# A nanobody against an MmcQ/YjbR family protein

The target, an MmcQ/YjbR family DNA-binding protein from Trichococcus (possibly one domain of it): MEELHTVRNRLIALCQEHAHVIEDYPFGDSEWTVMRHEGNRKTFAYIYERNGEIWLNVKNTPERNDYLRETIPEIMPAYHMNKTHWITLRLVSEELYPIADRIITESYRLTQTKPRKKALARQKEEEL

The starting nanobody: QVQLQESGGGLVQAGGSLRLSCAASGNSVSEFMVGWYRQAPGKEREFVAGIPGVLTLYADSVKGRFTISRDNAKNTVYLQMNSLKPEDTAVYYCAAEHKEDSRKYWGQGTQVTVSS

Here is the predicted structure of the unmutated complex.
Amino acid sequence: MEELHTVRNRLIALCQEHAHVIEDYPFGDSEWTVMRHEGNRKTFAYIYERNGEIWLNVKNTPERNDYLRETIPEIMPAYHMNKTHWITLRLVSEELYPIADRIITESYRLTQTKPRKKALARQKEEEL
Amino acid sequence: QVQLQESGGGLVQAGGSLRLSCAASGNSVSEFMVGWYRQAPGKEREFVAGIPGVLTLYADSVKGRFTISRDNAKNTVYLQMNSLKPEDTAVYYCAAEHKEDSRKYWGQGTQVTVSS
């Protein structure tokens, strides 16, 4: 497996492939990385070191998370988060990067502001 | 939405101990990543310890001497500070950042003074 620094940077790069992403460090130089949407500031990924590994937390629906935990051994209920909507992936091998990319993308899309809701709300205000 | 109140600061001799408390009201501390920070006169605020969930994180300067903990029943986060040094003298702040929406709340701070 790659060095932890390299694994962390590759995961950050996967997050940065999406538009309007902020990389934050709420605990200073503790290397607890938080990936957020610039616009609504919601968090879609956490990247951190635990037990000599790099761990990735992402958000999804309860049904999707149940499926992922049941089918991928390196996926477990999220550390420190709401366990129903968050999962943790242990980045312990290079074969896991395609999975990481997929679940990062799903989390990013789930947490971004939906244009349809804004347009519908504006339409209702105009009808009043 | 959440209000934070620090307590437990004071004057202590080098080698002594203090326990700081960060009592939260309004929301459960379990919704937040909580951290302790400190600011000495003329210096920038620096990270001391964090408890984003069950995991605990420490600045190198306090590792092995300080312990952060959470009591959800009391809605309180603690910082146990042992083997205190004059260099630990600062105003200590707790901060809570909401896990999902990133809103951050600060306490007012509590003074810790460690005499030689």

Numbering runs sequentially along each chain and follows no antibody scheme. All structures and binding effects here came from computation, not measurement.

The site had an aromatic side and a polar side. The nanobody's CDR1, CDR2 and nearby framework met target Phe27, Trp32, Tyr46 and Tyr79, while CDR3 reached target Arg36, Arg41, Lys59 and Trp86. Each trial made one or two swaps in the parent, the best nanobody up to that point.

## The aromatic side and target Arg36

Trial 1 paired p.Leu55Gly with p.Glu97Asn. In CDR2, Leu55 had rested against target Trp32 and Arg50, and in CDR3, Glu97 had formed a salt bridge with target Arg36. Computed binding went down sharply, and the model could not place the variant reliably. Losing either the hydrophobic bulk or the negative charge could have been responsible.

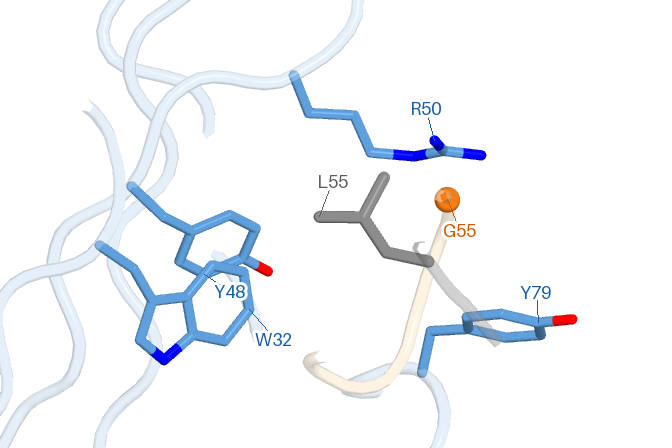
The p.Leu55Gly swap, old side chain gray and new orange, with target Trp32, Tyr48, Arg50 and Tyr79 in blue. The close-ups each come from a single predicted structure, whose polar contacts are dashed; the text follows the consensus of the predictions, so the two can differ.

In trial 2, p.Gly50Asp changed a CDR2 residue that grazed target Phe27, and p.Glu97Pro removed the partner of target Arg36. Predicted binding was greatly reduced, with no dependable pose. A carboxylate would suit an aromatic neighbor poorly, and proline can neither form a salt bridge nor donate a backbone hydrogen bond.

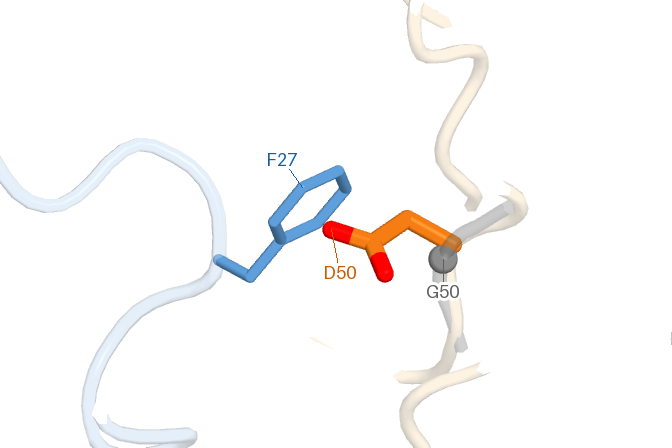
The p.Gly50Asp swap near target Phe27, with the variant laid onto the parent's pose.

Trial 3 combined p.Gly35Lys and p.Gly50Ile, at two glycines that only brushed target Phe27. The pair was predicted to be very harmful, and the binding geometry became uncertain. The glycines may have mattered by leaving room for the target's ring.

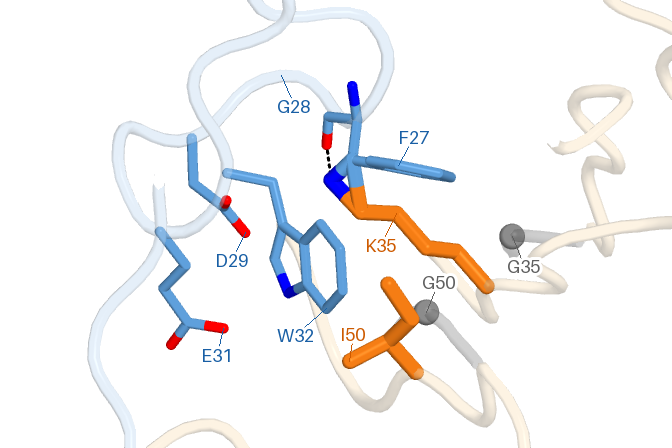
The p.Gly35Lys and p.Gly50Ile swaps near target Phe27, Gly28 and Trp32.

## CDR3 and the CDR2 loop

Trial 4 made p.Glu100Gly and p.Asp101Trp. Glu100 had a salt bridge to target Lys59, a hydrogen bond to target Trp86 and a backbone pairing with target Thr43, whereas Asp101 hardly reached target Arg41. This variant was expected to be a much weaker binder, and no trustworthy complex emerged. Losing the Glu100 carboxylate was a plausible cause, though the bulky tryptophan could have contributed.

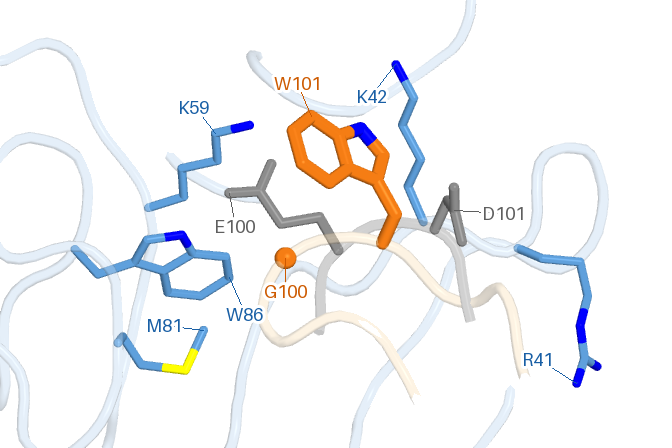
The p.Glu100Gly and p.Asp101Trp swaps near target Arg41, Lys59 and Trp86.

Trial 5 introduced p.Pro52Gly and p.Ser102Asn. Pro52 had lain against target Phe27 and Trp32, and Ser102 had hydrogen-bonded to target Arg36 and the backbone of target Arg41. The swaps were predicted to weaken binding severely, leaving the pose unresolved. Glycine may have loosened CDR2, or asparagine may have fitted poorly between the arginines.

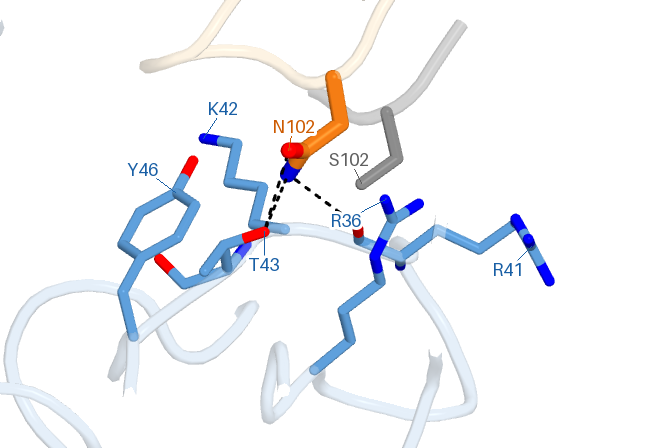
The p.Ser102Asn swap among target Arg36, Arg41 and Thr43.

Trial 6 joined p.Val34Ile, at a CDR1 residue marginal to target Phe27, with p.Leu55Met, at the leucine lying on target Trp32 and Arg50. Predicted binding was improved, and this variant became the parent. Ile34 remained peripheral. Met55 packed against target Trp32 and Tyr79 and made a backbone hydrogen bond to the latter, while binder Glu100 gained packing on target Trp86. A flexible, unbranched side chain may have fitted better between the rings, although neither swap was tested alone.

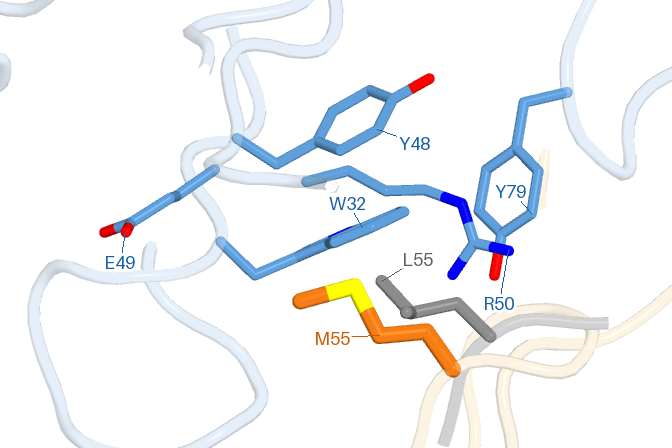
The p.Leu55Met swap beside target Trp32, Arg50 and Tyr79.

Trial 7 tested p.Gly53Asp alone, at a glycine whose backbone hydrogen-bonded to target His80. Computed binding went down. Asp53 lost that bond and only skimmed target Trp32. Binder Met55 also lost its hold on target Tyr79, and binder Lys99 its packing on target His80. Adding a side chain probably disturbed a turn that needed glycine's small size or backbone freedom.

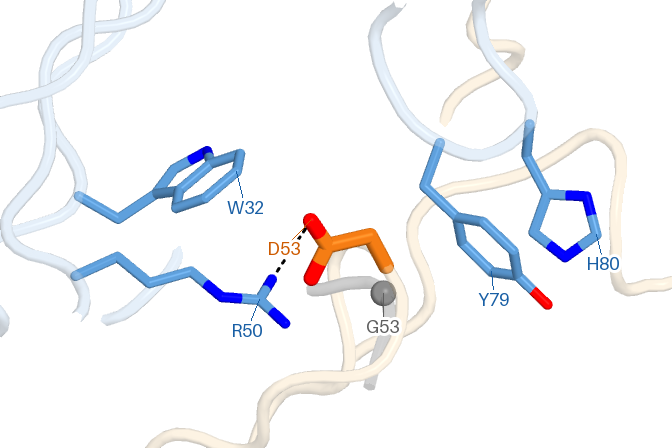
The p.Gly53Asp swap near target Trp32, Tyr79 and His80.

In trial 8 the swaps were p.Pro52Val and p.Asp101Gly. Besides packing on target Phe27 and Trp32, Pro52 now had a backbone hydrogen bond to target Tyr79. Asp101 sat at the fringe of target Asn40, Arg41 and Lys42. Together the swaps were predicted to be harmful. Val52 kept the packing but lost the bond, and Gly101 made little contact. Binder Ser102 lost contacts with target Arg36 and Arg41, and binder Glu97 came near the like charge of target Asp24. Both loops may have shifted.

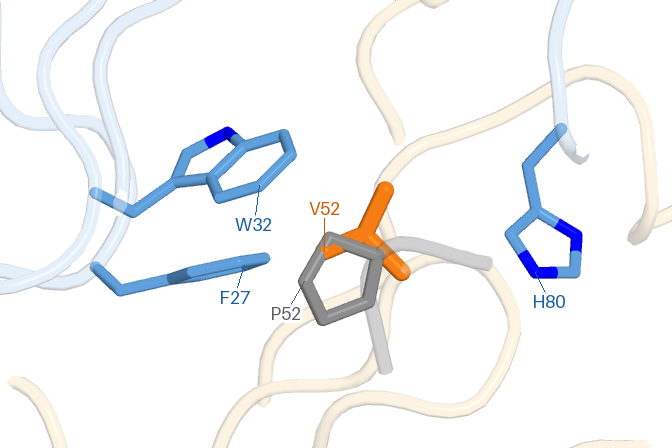
The p.Pro52Val swap beside target Phe27, Trp32 and His80.

Trial 9 brought together p.Val54Gly and p.Ser102Ala. Val54 had packed on target Tyr79 and bonded to it through the backbone, while Ser102 had touched target Arg36 and bonded to the backbone of target Arg41. Predicted binding was reduced. Gly54 scarcely met the tyrosine, and Ala102 packed on both arginines but had no hydroxyl to offer. A new backbone bond from binder Asp101 to target Arg36 apparently did not compensate.

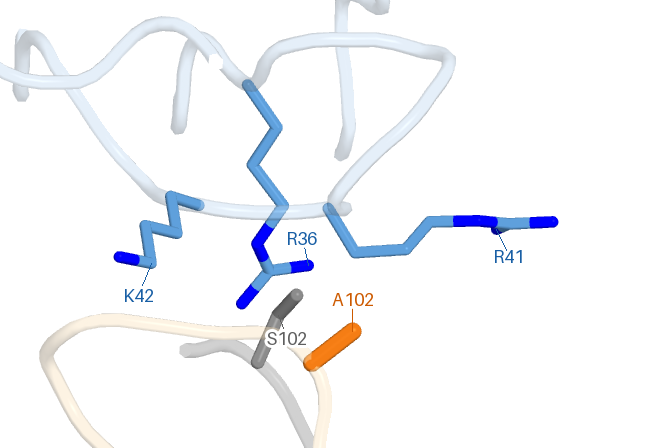
The p.Ser102Ala swap beside target Arg36, Arg41 and Lys42.

Trial 10 applied p.Met55Val and p.Glu97Phe, replacing the methionine against target Trp32 and Tyr79 and the glutamate paired with target Arg36. Computed binding dropped steeply, and no convincing pose was found. Valine may have been too short, and phenylalanine offered no countercharge. All three replacements of Glu97 had fared badly, but each came with a second swap.

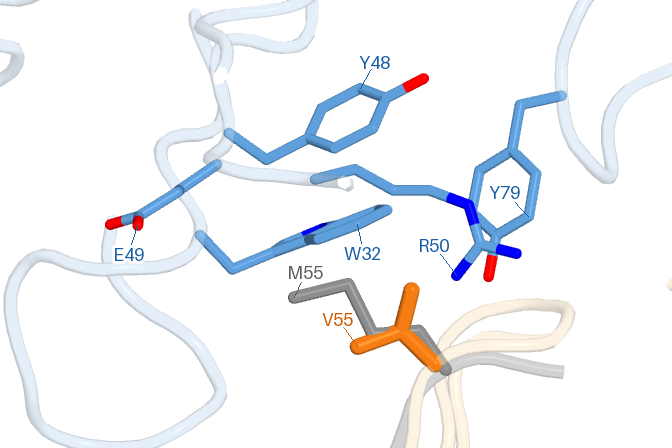
The p.Met55Val swap near target Trp32, Arg50 and Tyr79, with the variant laid onto the parent's pose.

Trial 11 carried p.Ile51Val, at a residue barely in reach of target Phe27, and p.Ser102Trp, at the serine next to target Arg36 and Arg41. The result was expected to be a far weaker binder. Val51 stayed peripheral, and Trp102 packed on both arginines without the bond to the Arg41 backbone. As with alanine, packing seemed a poor substitute for a small hydroxyl, though the valine's share was unknown.

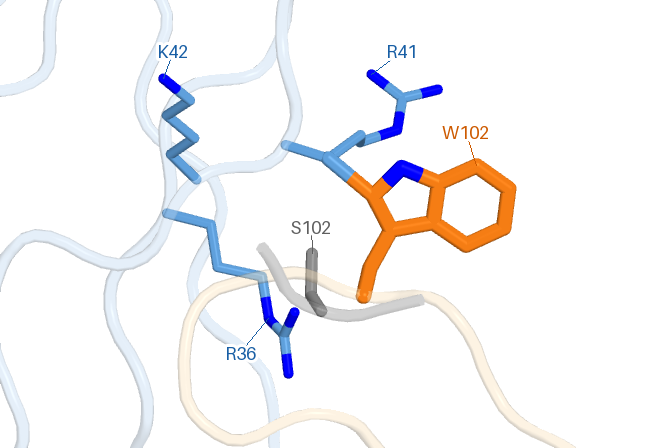
The p.Ser102Trp swap beside target Arg36, Arg41 and Lys42.

## Around target Phe27, Tyr79 and Lys42

Trial 12 made the single swap p.Ile34Arg, where isoleucine had only grazed target Phe27. Computed binding went up, and the variant became the parent. Arg34 was just as peripheral, so its own contacts did not explain the gain. Elsewhere, binder Met33, Pro52 and Met55 gained packing on target Pro26, His80 and Arg50, respectively, while Met33 lost packing on target Trp32 and binder Val54 on target Tyr79. The effect may have been an indirect resettling of the loops.

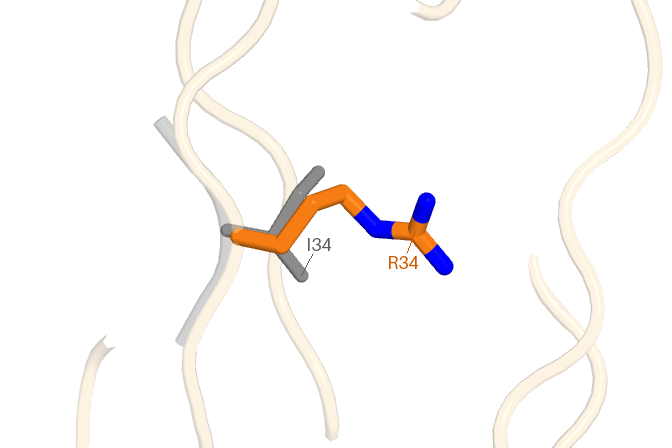
The p.Ile34Arg swap, with no target residue close enough to be drawn.

Trial 13 combined p.Arg34His and p.Gly50Leu, both at residues in faint contact with target Phe27. Predicted binding was greatly reduced, and the placement was unreliable. Leucine may have crowded the ring, or histidine may have undone the arginine's benefit.

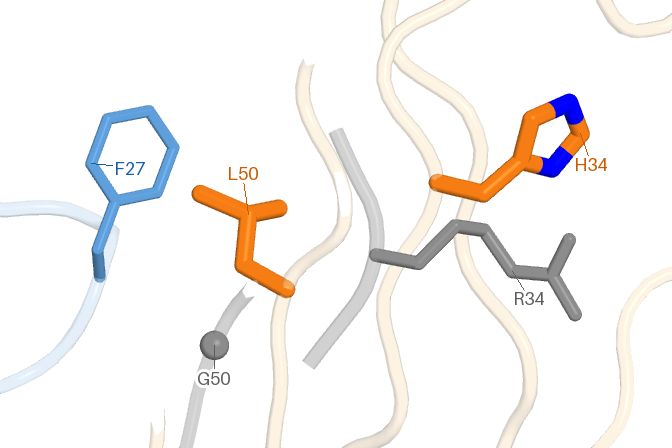
The p.Gly50Leu and p.Arg34His swaps near target Phe27.

Trial 14 used p.Gly50Phe and p.Gly53Arg, at the glycine near target Phe27 and the one bonded to target His80. These were predicted to weaken binding drastically, with no credible pose. Crowding was plausible at both positions. Four different side chains at binder position 50 had now accompanied large predicted losses, though always alongside another swap.

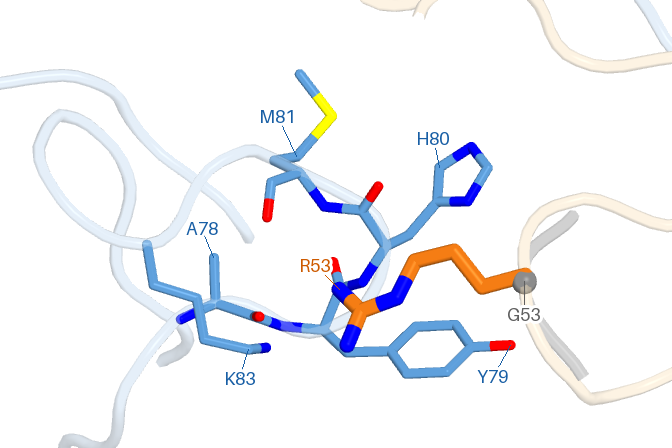
The p.Gly53Arg swap near target Tyr79, His80 and Met81, with the variant laid onto the parent's pose.

Trial 15 isolated p.Met55Tyr. The methionine had packed on target Trp32, Arg50 and Tyr79, with a backbone bond to the last. The swap was predicted to be very harmful. Tyr55 kept the bond but none of the packing, and binder Pro52 and Gly53 lost their backbone bonds to target Tyr79 and His80. The rigid ring probably could not fit where leucine and methionine had, and displaced CDR2.

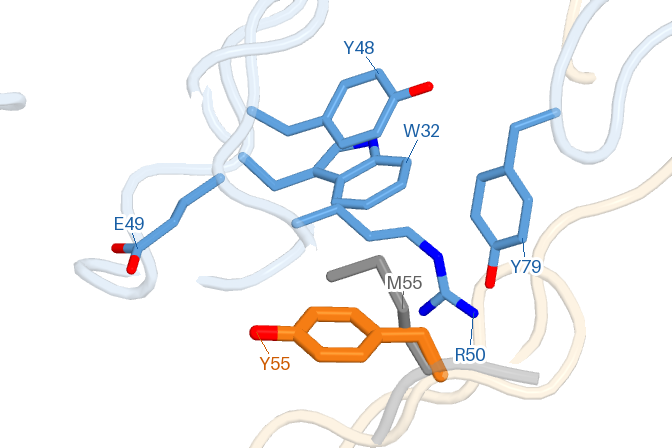
The p.Met55Tyr swap near target Trp32, Arg50 and Tyr79.

Trial 16 tested p.Asp101Tyr, at an aspartate loosely bordering target Arg41 and Lys42. Predicted binding was reduced. Tyr101 packed on target Lys42, and CDR3 traded hydrogen bonds: Lys99 lost one to target Thr43 as Glu100 gained one, and Ser102 lost its bond to the backbone of target Arg41 while gaining another to that residue. Binder Leu57 also left target Ser30. Negative charge may have suited this basic patch better than extra packing.

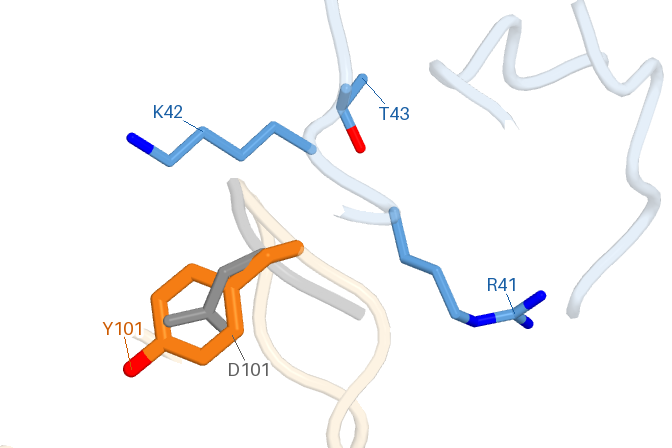
The p.Asp101Tyr swap beside target Arg41, Lys42 and Thr43.

## What the target asked of a binder

The best design came from trial 12 and differed from the start by p.Val34Arg and p.Leu55Met. It was expected to be a much stronger binder, and its interface was modelled with confidence.

Its sequence: QVQLQESGGGLVQAGGSLRLSCAASGNSVSEFMRGWYRQAPGKEREFVAGIPGVMTLYADSVKGRFTISRDNAKNTVYLQMNSLKPEDTAVYYCAAEHKEDSRKYWGQGTQVTVSS

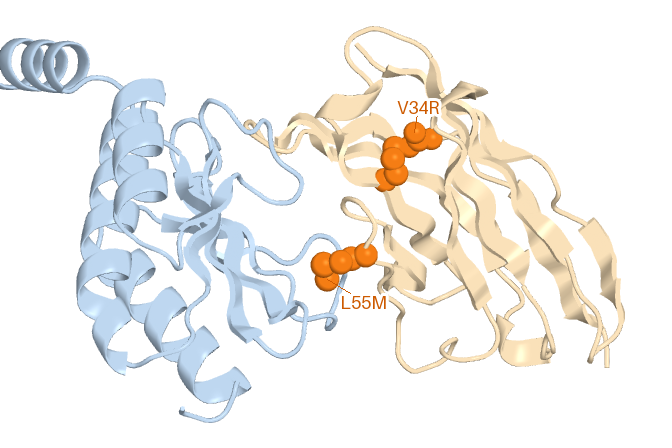
The final complex, target pale blue and binder pale orange, with side chains that differ from the start as orange spheres.

On the aromatic side, the predictions favored hydrophobic packing around target Phe27 and Trp32. Binder Pro52 lay against both rings, supported by Met33, Phe47 and Leu57, which were never varied. Binder residues 52 to 55 offered backbone hydrogen bonds to target Tyr79 and His80, with glycine preferred at 53 and a flexible methionine at 55. Arginine was favored at binder position 34, for unclear reasons.

On the polar side, the predictions favored binder Glu97 and Glu100 opposite target Arg36 and Lys59, aspartate at 101, and a small hydroxyl at 102 for the backbone of target Arg41. Binder Lys99, also unvaried, tied CDR3 to target Thr43, Tyr46 and His80.

The clearest things to avoid, each predicted to weaken binding on its own, were aspartate at binder position 53 and tyrosine at 55 or 101. Paired swaps also argued, less directly, against adding side chains at binder Gly35 and Gly50 or removing the two CDR3 glutamates.